# Antibody Fv variants against an AlpA family regulator

The target is an AlpA family transcriptional regulator from Sutterellaceae.

Target sequence: MLKEKMMSNERISGVQAVRLIPAKTVARILNINVRTVWKFMQNKPNFPQPLKRFPRYTRWNEADILNWRDTPQI

Starting Fv, numbered sequentially along each chain: VH: QVQLVQSGAEVKKPGSSVKVSCKASGYTITDYSLHWVRQAPGQGLEWIGYIEALVGRTEYNQKFKDKATITADESTNTAYMELSSLRSEDTAVYYCARGFSVLAYWGQGTLVTVSS VL: DIQMTQSPSTLSASVGDRVTITCSASSSIYSVHWYQQKPGKAPKLLIYTTSKLLSGVPARFSGSGSGTEFTLTISSLQPDDFATYYCHQGRYGPSTFGQGTKVEVK

A model of the two together, with the target as the first chain:
Amino acid sequence: MLKEKMMSNERISGVQAVRLIPAKTVARILNINVRTVWKFMQNKPNFPQPLKRFPRYTRWNEADILNWRDTPQI
Amino acid sequence: QVQLVQSGAEVKKPGSSVKVSCKASGYTITDYSLHWVRQAPGQGLEWIGYIEALVGRTEYNQKFKDKATITADESTNTAYMELSSLRSEDTAVYYCARGFSVLAYWGQGTLVTVSS
Amino acid sequence: DIQMTQSPSTLSASVGDRVTITCSASSSIYSVHWYQQKPGKAPKLLIYTTSKLLSGVPARFSGSGSGTEFTLTISSLQPDDFATYYCHQGRYGPSTFGQGTKVEVK
């Protein structure tokens, strides 16, 4: 359902769709609390920053979060 | 200065339990996943599970879900893994490690020996 | 679950040799990470995301691959490089490691 739709967007051949996710989904991907997502956004220099285009919503590029998750966190 | 320091080696009898500690310094344990990995003598690395320490959420390798219990204490910045109903095949070095998908910081390992 | 299979299991080599270790995944994965382990010590991360060297890792180490096939290469083996090497994936389901490749002196 929603999980399958999110997965299918990542697997579109030839062109990667930009997938935007809220803080709650970032927290789930990283296996951390959503409070820590806000902490990282404010205080961790290399943490992916949310897009600034949405006046009422805070959204991240999912690929940025997944790629950051694959770094050693030094 | 991120450092993970584990408790010392243990010699245990079959049927007993053991609790291994992993004290973190240089960061707050609730900010990152903490994993446990085992290595039986002469064998490779085997992932046991991880904990998100702020709320105590855990995930386990199916092989270990009835063997291992992972916990954490934010006030002492320490994670724990308890192994129950020990058998001789549980003899191994047990490591804690910090990371999400990549494990860059490792404890020194704790040898648990199970013998009569 | 993703199974990671390394070859060879043991490799005898001399200082100065070019060493290549292969890691095969049971289905396509985004990337692998490589660790070095010496007896009595914890694993050390060398390479993350297939090809990116961790700071302080000598340039003689390199990684490559995609899909199901990945390699670690040591271009000119040094005495410090005799160790066991593990590939690893942590993105898909349970985190899994290859069985290891022991590089030993000939």
């Amino acid at each position: 359902m929603l999980k399958e739709k999110m997965m299918s967007n990542e697997r579109i051949s030839g062109v990667q769709a930009v997938r935007l996710i809220p803080a709650k989904t970032v927290a789930r991907i990283l296996n951390i609390n959503v409070r820590t997502v806000w902490k990282f956004m404010q205080n961790k220099p290399n943490f992916p920053q949310p897009l600034k285009r949405f006046p009422r919503y805070t959204r991240w590029n999912e690929a940025d979060i997944l790629n950051w998750r694959d770094t050693p966190q030094i | 200065q991120v450092q993970l320091v584990q408790s010392g080696a243990e010699v245990k009898k079959p049927g007993s339990s053991v609790k291994v500690s992993c004290k973190a310094s240089g960061y707050t344990i609730t900010d990152y996943s903490l994993h446990w990995v085992r290595q039986a003598p002469g064998q490779g690395l085997e992932w046991i599970g991880y904990i998100e320490a702020l709320v105590g959420r855990t995930e386990y390798n199916q092989k270990f879900k009835d063997k291992a219990t992972i916990t954490a204490d934010e006030s002492t910045n320490t994670a724990y893994m308890e192994l129950s109903s020990l058998r001789s095949e549980d003899t191994a070095v047990y490591y804690c490690a910090r990371g999400f998908s990549v494990l860059a910081y490792w404890g020194q390992g704790t040898l648990v020996t199970v013998s009569s | 679950d993703i199974q990671m299979t390394q070859s060879p299991s043991t490799l005898s080599a001399s200082v100065g040799d070019r060493v290549t270790i292969t890691c095969s995944a049971s289905s396509s994965i985004y990337s692998v990470h490589w660790y070095q382990q010496k007896p009595g010590k914890a694993p050390k991360l060398l390479i993350y995301t297939t090809s990116k060297l961790l700071s302080g890792v000598p340039a003689r180490f390199s990684g490559s691959g995609s899909g199901t096939e990945f390699t670690l290469t040591i271009s000119s083996l040094q005495p410090d490089d005799f160790a066991t090497y593990y590939c690893h994936q942590g993105r898909y389901g349970p985190s899994t490691f290859g069985q290891g490749t022991k590089v030993e002196v000939k």

Every structure and binding outcome described here is computed, not measured.

## Contacts around the target's Asn31 and Asp70

With asparagine in place of heavy-chain Tyr50 and tyrosine in place of light-chain Arg91, computed binding goes down. In the starting design, Tyr50 hydrogen-bonds to the target's Asn31, while Arg91 bonds to its Leu66 backbone and forms a salt bridge with Asp70. The variant has no reliable pose, so neither mutation can be singled out.

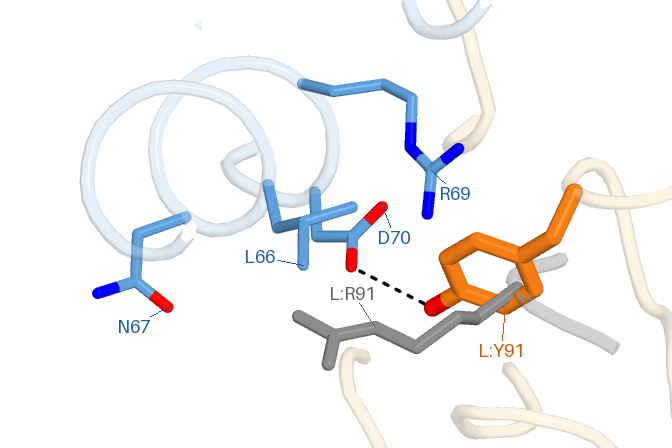
Tyrosine in place of light-chain Arg91, with the old side chain gray, the new one orange, and target Leu66, Asn67, Arg69 and Asp70 blue. In every panel, a dashed line is a polar contact in that particular model; only those that persist from model to model count as bonds in the text.

Lysines in place of light-chain Thr49 and Arg91 leave predicted affinity about the same. Lys49 trades a hydrogen bond to the target's Asp70 backbone for one to Asn67. Lys91 loses the salt bridge and, like the arginine, puts a positive charge near the target's Arg69. The starting design remains the current lead.

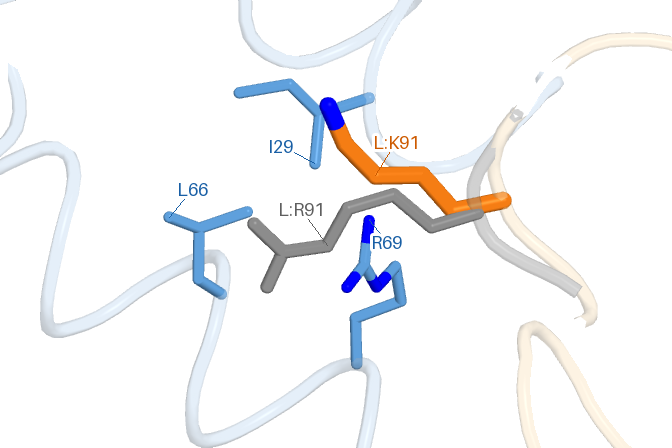
Lysine in place of light-chain Arg91, with target Ile29, Leu66 and Arg69.

## Along the target's C-terminal stretch

A variant with tyrosine in place of heavy-chain Arg98 and arginine in place of light-chain Ser31 comes out behind in the prediction. Arg98 normally hydrogen-bonds to the target's Gln73 backbone, and Ser31 only grazes Asp70. Losing that bond could matter, but no dependable pose emerges to confirm it.

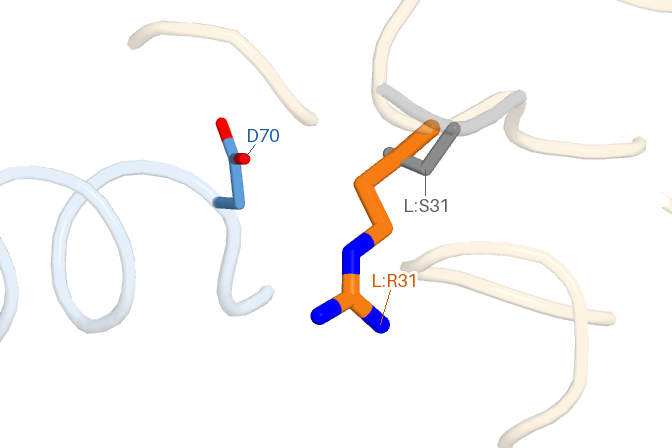
Arginine in place of light-chain Ser31, overlaid on the earlier pose beside target Asp70.

Tyrosine in place of light-chain Leu54 makes no real difference to computed binding. The leucine rests against the target's Pro72 and Ile74, and the ring keeps only Pro72. This position seems to accept a larger side chain without benefiting from it.

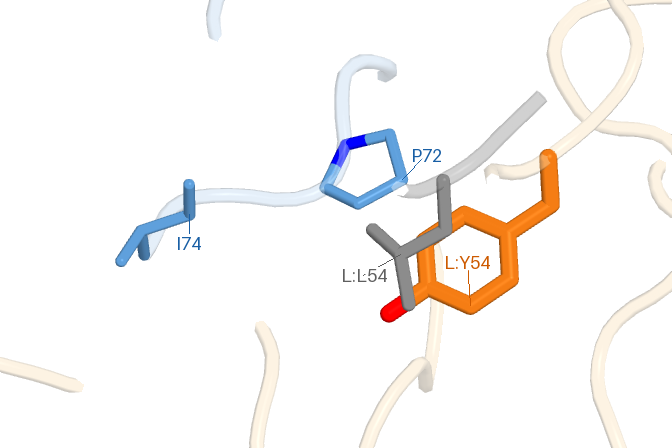
Tyrosine in place of light-chain Leu54, with target Pro72 and Ile74.

## Beside the target's Asn67 and Arg69

Tyrosine in place of heavy-chain Ser101, together with glutamate in place of light-chain Tyr30, is predicted to weaken binding. Ser101 nestles against the target's Arg69 and Asp70, hydrogen-bonding to both, and Tyr30 bonds to its Asn67. The variant's placement is uncertain. A ring may crowd the serine's site, or glutamate may be repelled by the target's Asp70.

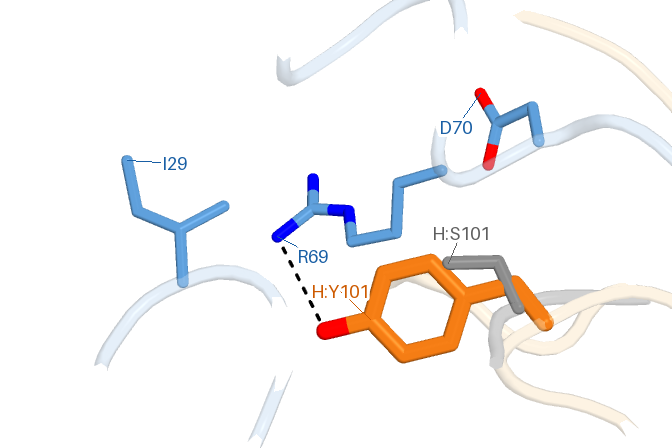
Tyrosine in place of heavy-chain Ser101, with target Ile29, Arg69 and Asp70.

With valine in place of light-chain Tyr30, predicted affinity holds level. Valine makes no lasting contact with the target, so the tyrosine's hydrogen bond to Asn67 appears dispensable in this design.

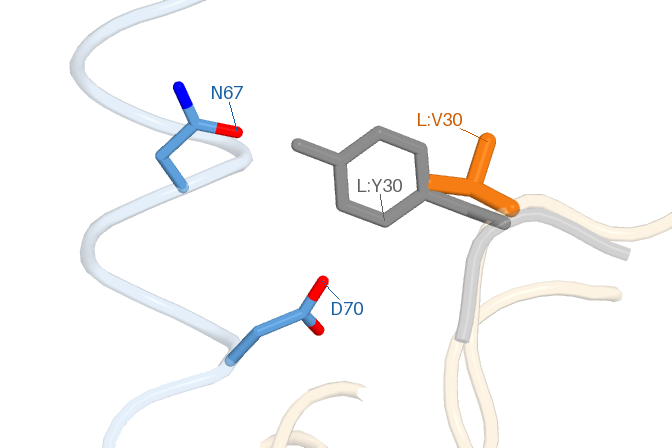
Valine in place of light-chain Tyr30, with target Asn67 and Asp70.

## Heavy-chain CDR1 and the loops facing Arg69 and Asp70

Histidine in place of heavy-chain Tyr32 and serine in place of light-chain Arg91 send computed binding sharply up. His32 keeps the tyrosine's contacts with the target's Lys44 and Gln73, lets go of Phe40, and adds a hydrogen bond to the Ile74 backbone. Ser91 gives up the Asp70 salt bridge but hydrogen-bonds to the target's Arg69, where there had been two like charges. Relieving that repulsion may help, though the two mutations cannot be separated. This variant becomes the current lead.

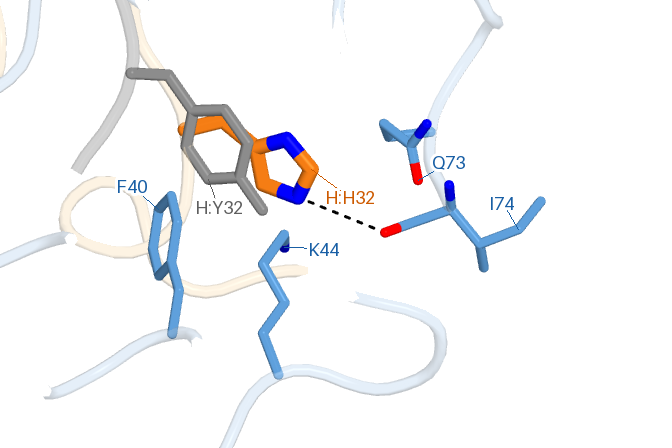
Histidine in place of heavy-chain Tyr32, with target Phe40, Lys44, Gln73 and Ile74.

Predicted affinity is much lower with arginine in place of heavy-chain Ser101 and threonine in place of heavy-chain Tyr105. Ser101 fits closely against the target's Arg69 and Asp70, whereas Tyr105 only brushes Gln73 and Ile74. Although no trustworthy pose results, a long, positive side chain beside Arg69 is a plausible cause.

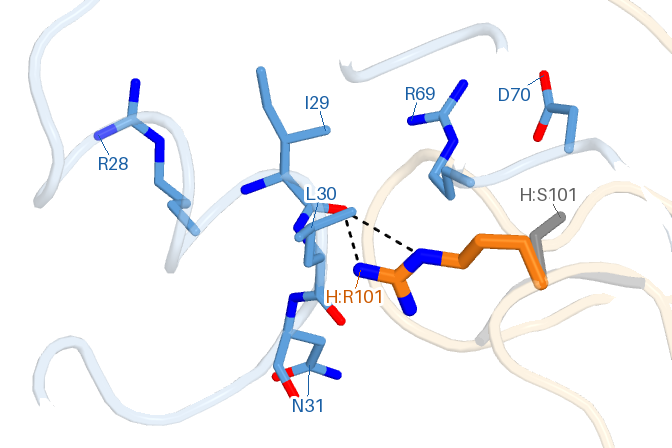
Arginine in place of heavy-chain Ser101, with target residues including Leu30, Arg69 and Asp70.

Serine in place of light-chain Tyr30 comes out behind in the prediction. In the current lead, the ring lies against the target's Leu66 and Asp70, while serine scarcely reaches Arg69 and Asp70. Several neighboring binder residues also lose contact with Asp70. Since valine was tolerated earlier, the cost probably depends on the surroundings and not on a strict need for a ring.

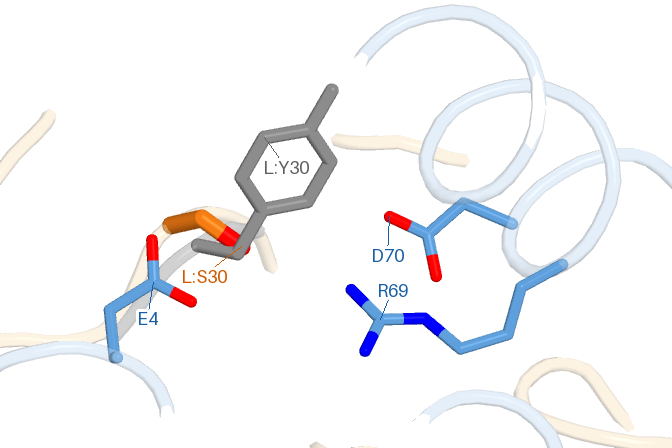
Serine in place of light-chain Tyr30, with target Glu4, Arg69 and Asp70.

## Heavy-chain CDR2 and the heavy–light junction

Threonine in place of heavy-chain Glu52, paired with glutamine in place of heavy-chain Val55, is predicted to weaken binding greatly. Glu52 packs against the target's Ile32 and Asn33 and hydrogen-bonds to Thr36 and the Asn33 backbone. The shorter threonine touches only Asn31, and Gln55 keeps little of the valine's contact with Asn33. Either loss could contribute.

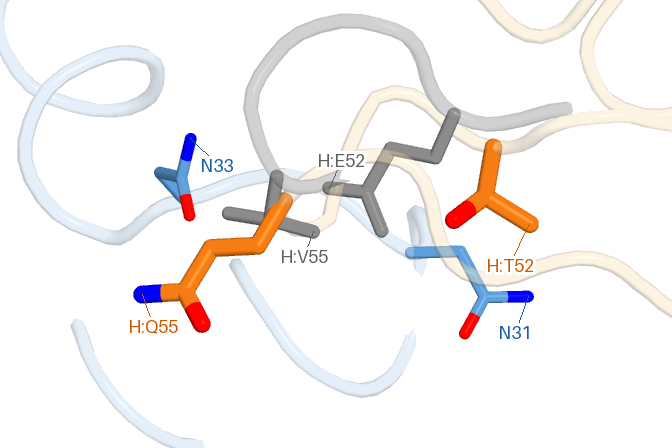
Threonine and glutamine in place of heavy-chain Glu52 and Val55, with target Asn31 and Asn33.

Computed binding goes far down with tyrosine in place of heavy-chain Ser101 and asparagine in place of light-chain Tyr48. The original residues cover the target from Arg69 to Pro72, and the variant finds no convincing pose. Every bulky replacement of Ser101 has now fared poorly, suggesting limited room, although each came with a second mutation.

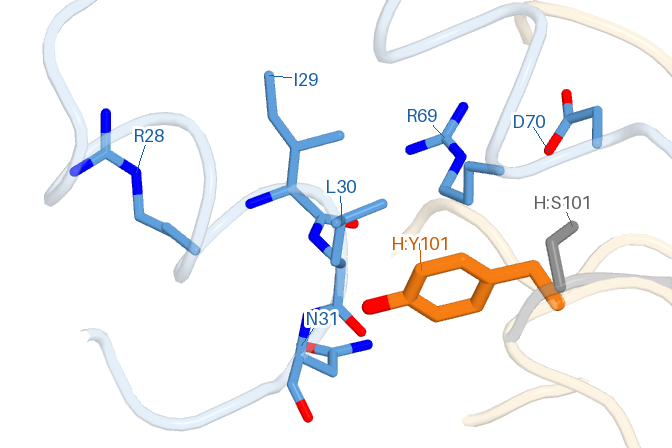
Tyrosine in place of heavy-chain Ser101, overlaid on the earlier pose with target residues including Leu30, Arg69 and Asp70.

With glutamine in place of heavy-chain Arg57, predicted affinity is higher. The arginine's hydrogen bond to the target's Asn31 backbone disappears, and glutamine only skims Asn33 and Thr36. The gain may therefore be indirect: heavy-chain Glu52 now packs against the target's Phe40 and forms a salt bridge with Lys44, which heavy-chain His32 releases. Removing a positive charge may also suit this lysine- and arginine-bearing surface. The variant takes over as the current lead.

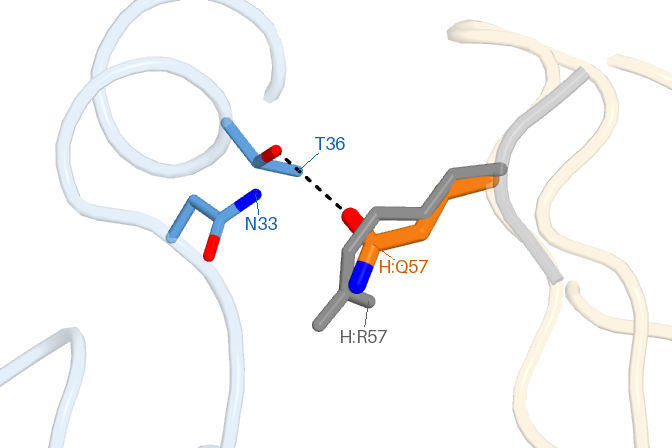
Glutamine in place of heavy-chain Arg57, with target Asn33 and Thr36.

## The target's Pro72 and its hydrophobic patch

On this background, tyrosine in place of light-chain Leu54 leaves computed binding essentially unchanged. Contact moves from the target's Ile74 to Pro72, while heavy-chain Ala104 and Tyr105 lose their contacts with that stretch. Leucine stays.

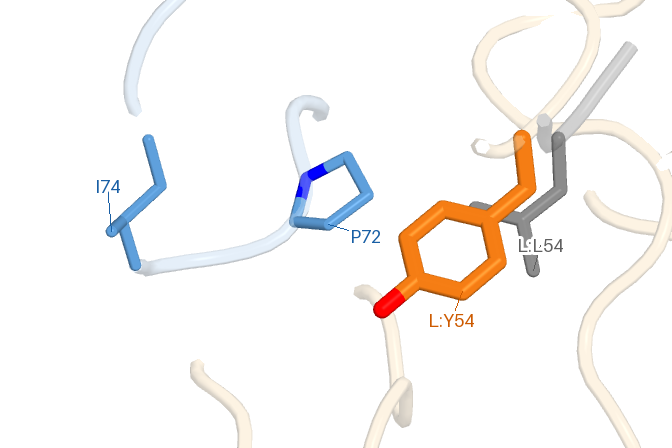
Tyrosine in place of light-chain Leu54, with target Pro72 and Ile74.

Glutamine in place of heavy-chain Phe100 is predicted to weaken binding. The ring sits among the target's Leu30, Phe40, Trp68 and Arg69, and glutamine retains only the last two. A polar amide probably fills this largely hydrophobic patch poorly, and new hydrogen bonds elsewhere do not compensate.

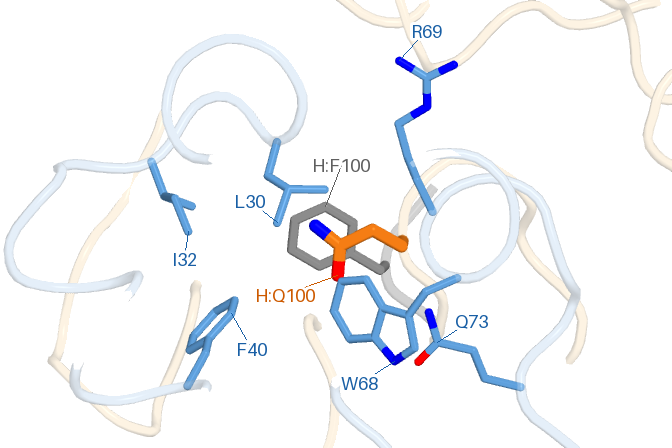
Glutamine in place of heavy-chain Phe100, with target residues including Leu30, Phe40, Trp68 and Arg69.

## The light-chain face

Asparagine in place of light-chain Tyr48 and arginine in place of light-chain Gly93 come out behind in the prediction. Tyr48 spans the target's Thr71 and Pro72, but asparagine touches only the proline. Arg93 reaches the target's Asn31, where glycine had no regular contact, yet light-chain Ser91 loses its contacts with Arg69 and Asp70. Either mutation could be responsible.

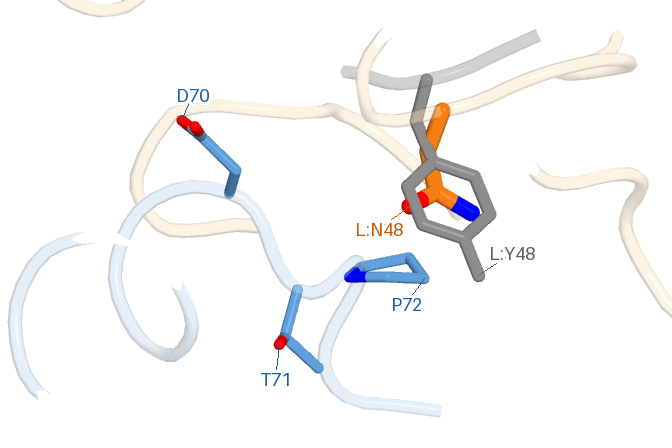
Asparagine in place of light-chain Tyr48, with target Asp70, Thr71 and Pro72.

With serine in place of light-chain Tyr30 and asparagine in place of light-chain His33, computed binding goes up. Ser30 exchanges the ring's packing against the target's Leu66 and Asp70 for a hydrogen bond to Arg69. His33 only grazed Asp70, and Asn33 in the light chain makes no persistent contact. Ser30 alone did worse on an earlier lead, so the difference may involve the light-chain Asn33 or heavy-chain Gln57; the contacts do not settle it. Both mutations are kept.

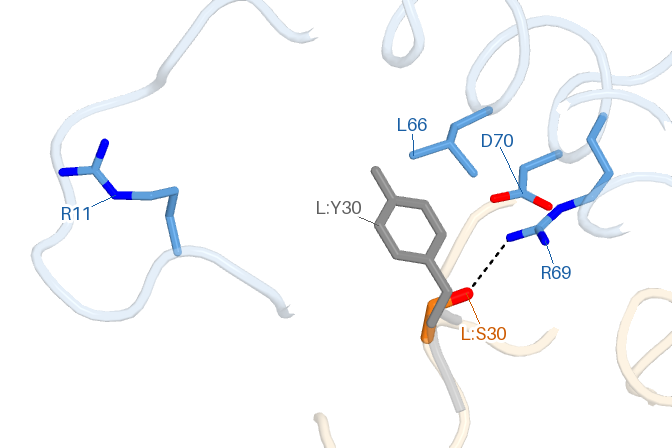
Serine in place of light-chain Tyr30, with target Arg11, Leu66, Arg69 and Asp70.

## The resulting interface

This last variant is the best overall, far ahead of the start in the prediction and with a confidently modelled interface. It carries heavy-chain His32 and Gln57 and light-chain Ser30, Asn33 and Ser91.

Final Fv: VH: QVQLVQSGAEVKKPGSSVKVSCKASGYTITDHSLHWVRQAPGQGLEWIGYIEALVGQTEYNQKFKDKATITADESTNTAYMELSSLRSEDTAVYYCARGFSVLAYWGQGTLVTVSS VL: DIQMTQSPSTLSASVGDRVTITCSASSSISSVNWYQQKPGKAPKLLIYTTSKLLSGVPARFSGSGSGTEFTLTISSLQPDDFATYYCHQGSYGPSTFGQGTKVEVK

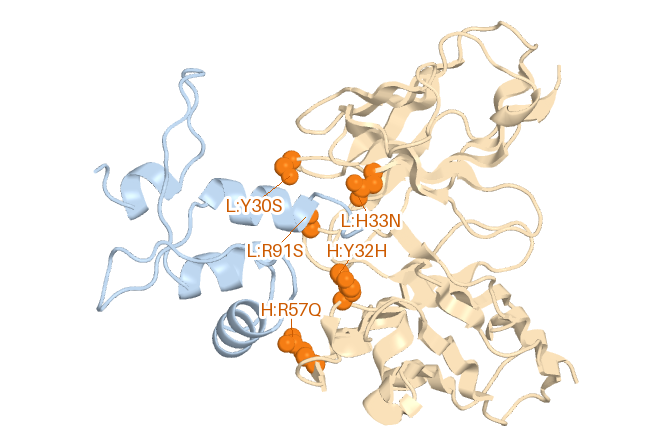
The final complex, with the target pale blue, the binder pale orange and the mutated side chains as orange spheres.

The predictions favor an aromatic residue at heavy-chain 100, against the target's Leu30, Phe40 and Trp68. Around the target's Arg69 and Asp70 they favor small, neutral hydrogen-bonding side chains: serine at heavy-chain 101 and light-chain 91 and, in the final context, at light-chain 30.

The target's Thr71 and Pro72 are covered by heavy-chain Val102 and light-chain Tyr48, while heavy-chain His32 and Arg98 hydrogen-bond to its Gln73. Its Lys44 pairs with an acidic residue at heavy-chain 52, and neutral glutamine is preferred to arginine at heavy-chain 57. Light-chain 54 takes leucine or tyrosine about equally.

The clearest thing to avoid is a polar amide at heavy-chain 100. On the less direct evidence of paired mutations, the predictions also disfavor bulk at heavy-chain 101, positive charge beside the target's Arg69, and shortening heavy-chain Glu52 or light-chain Tyr48.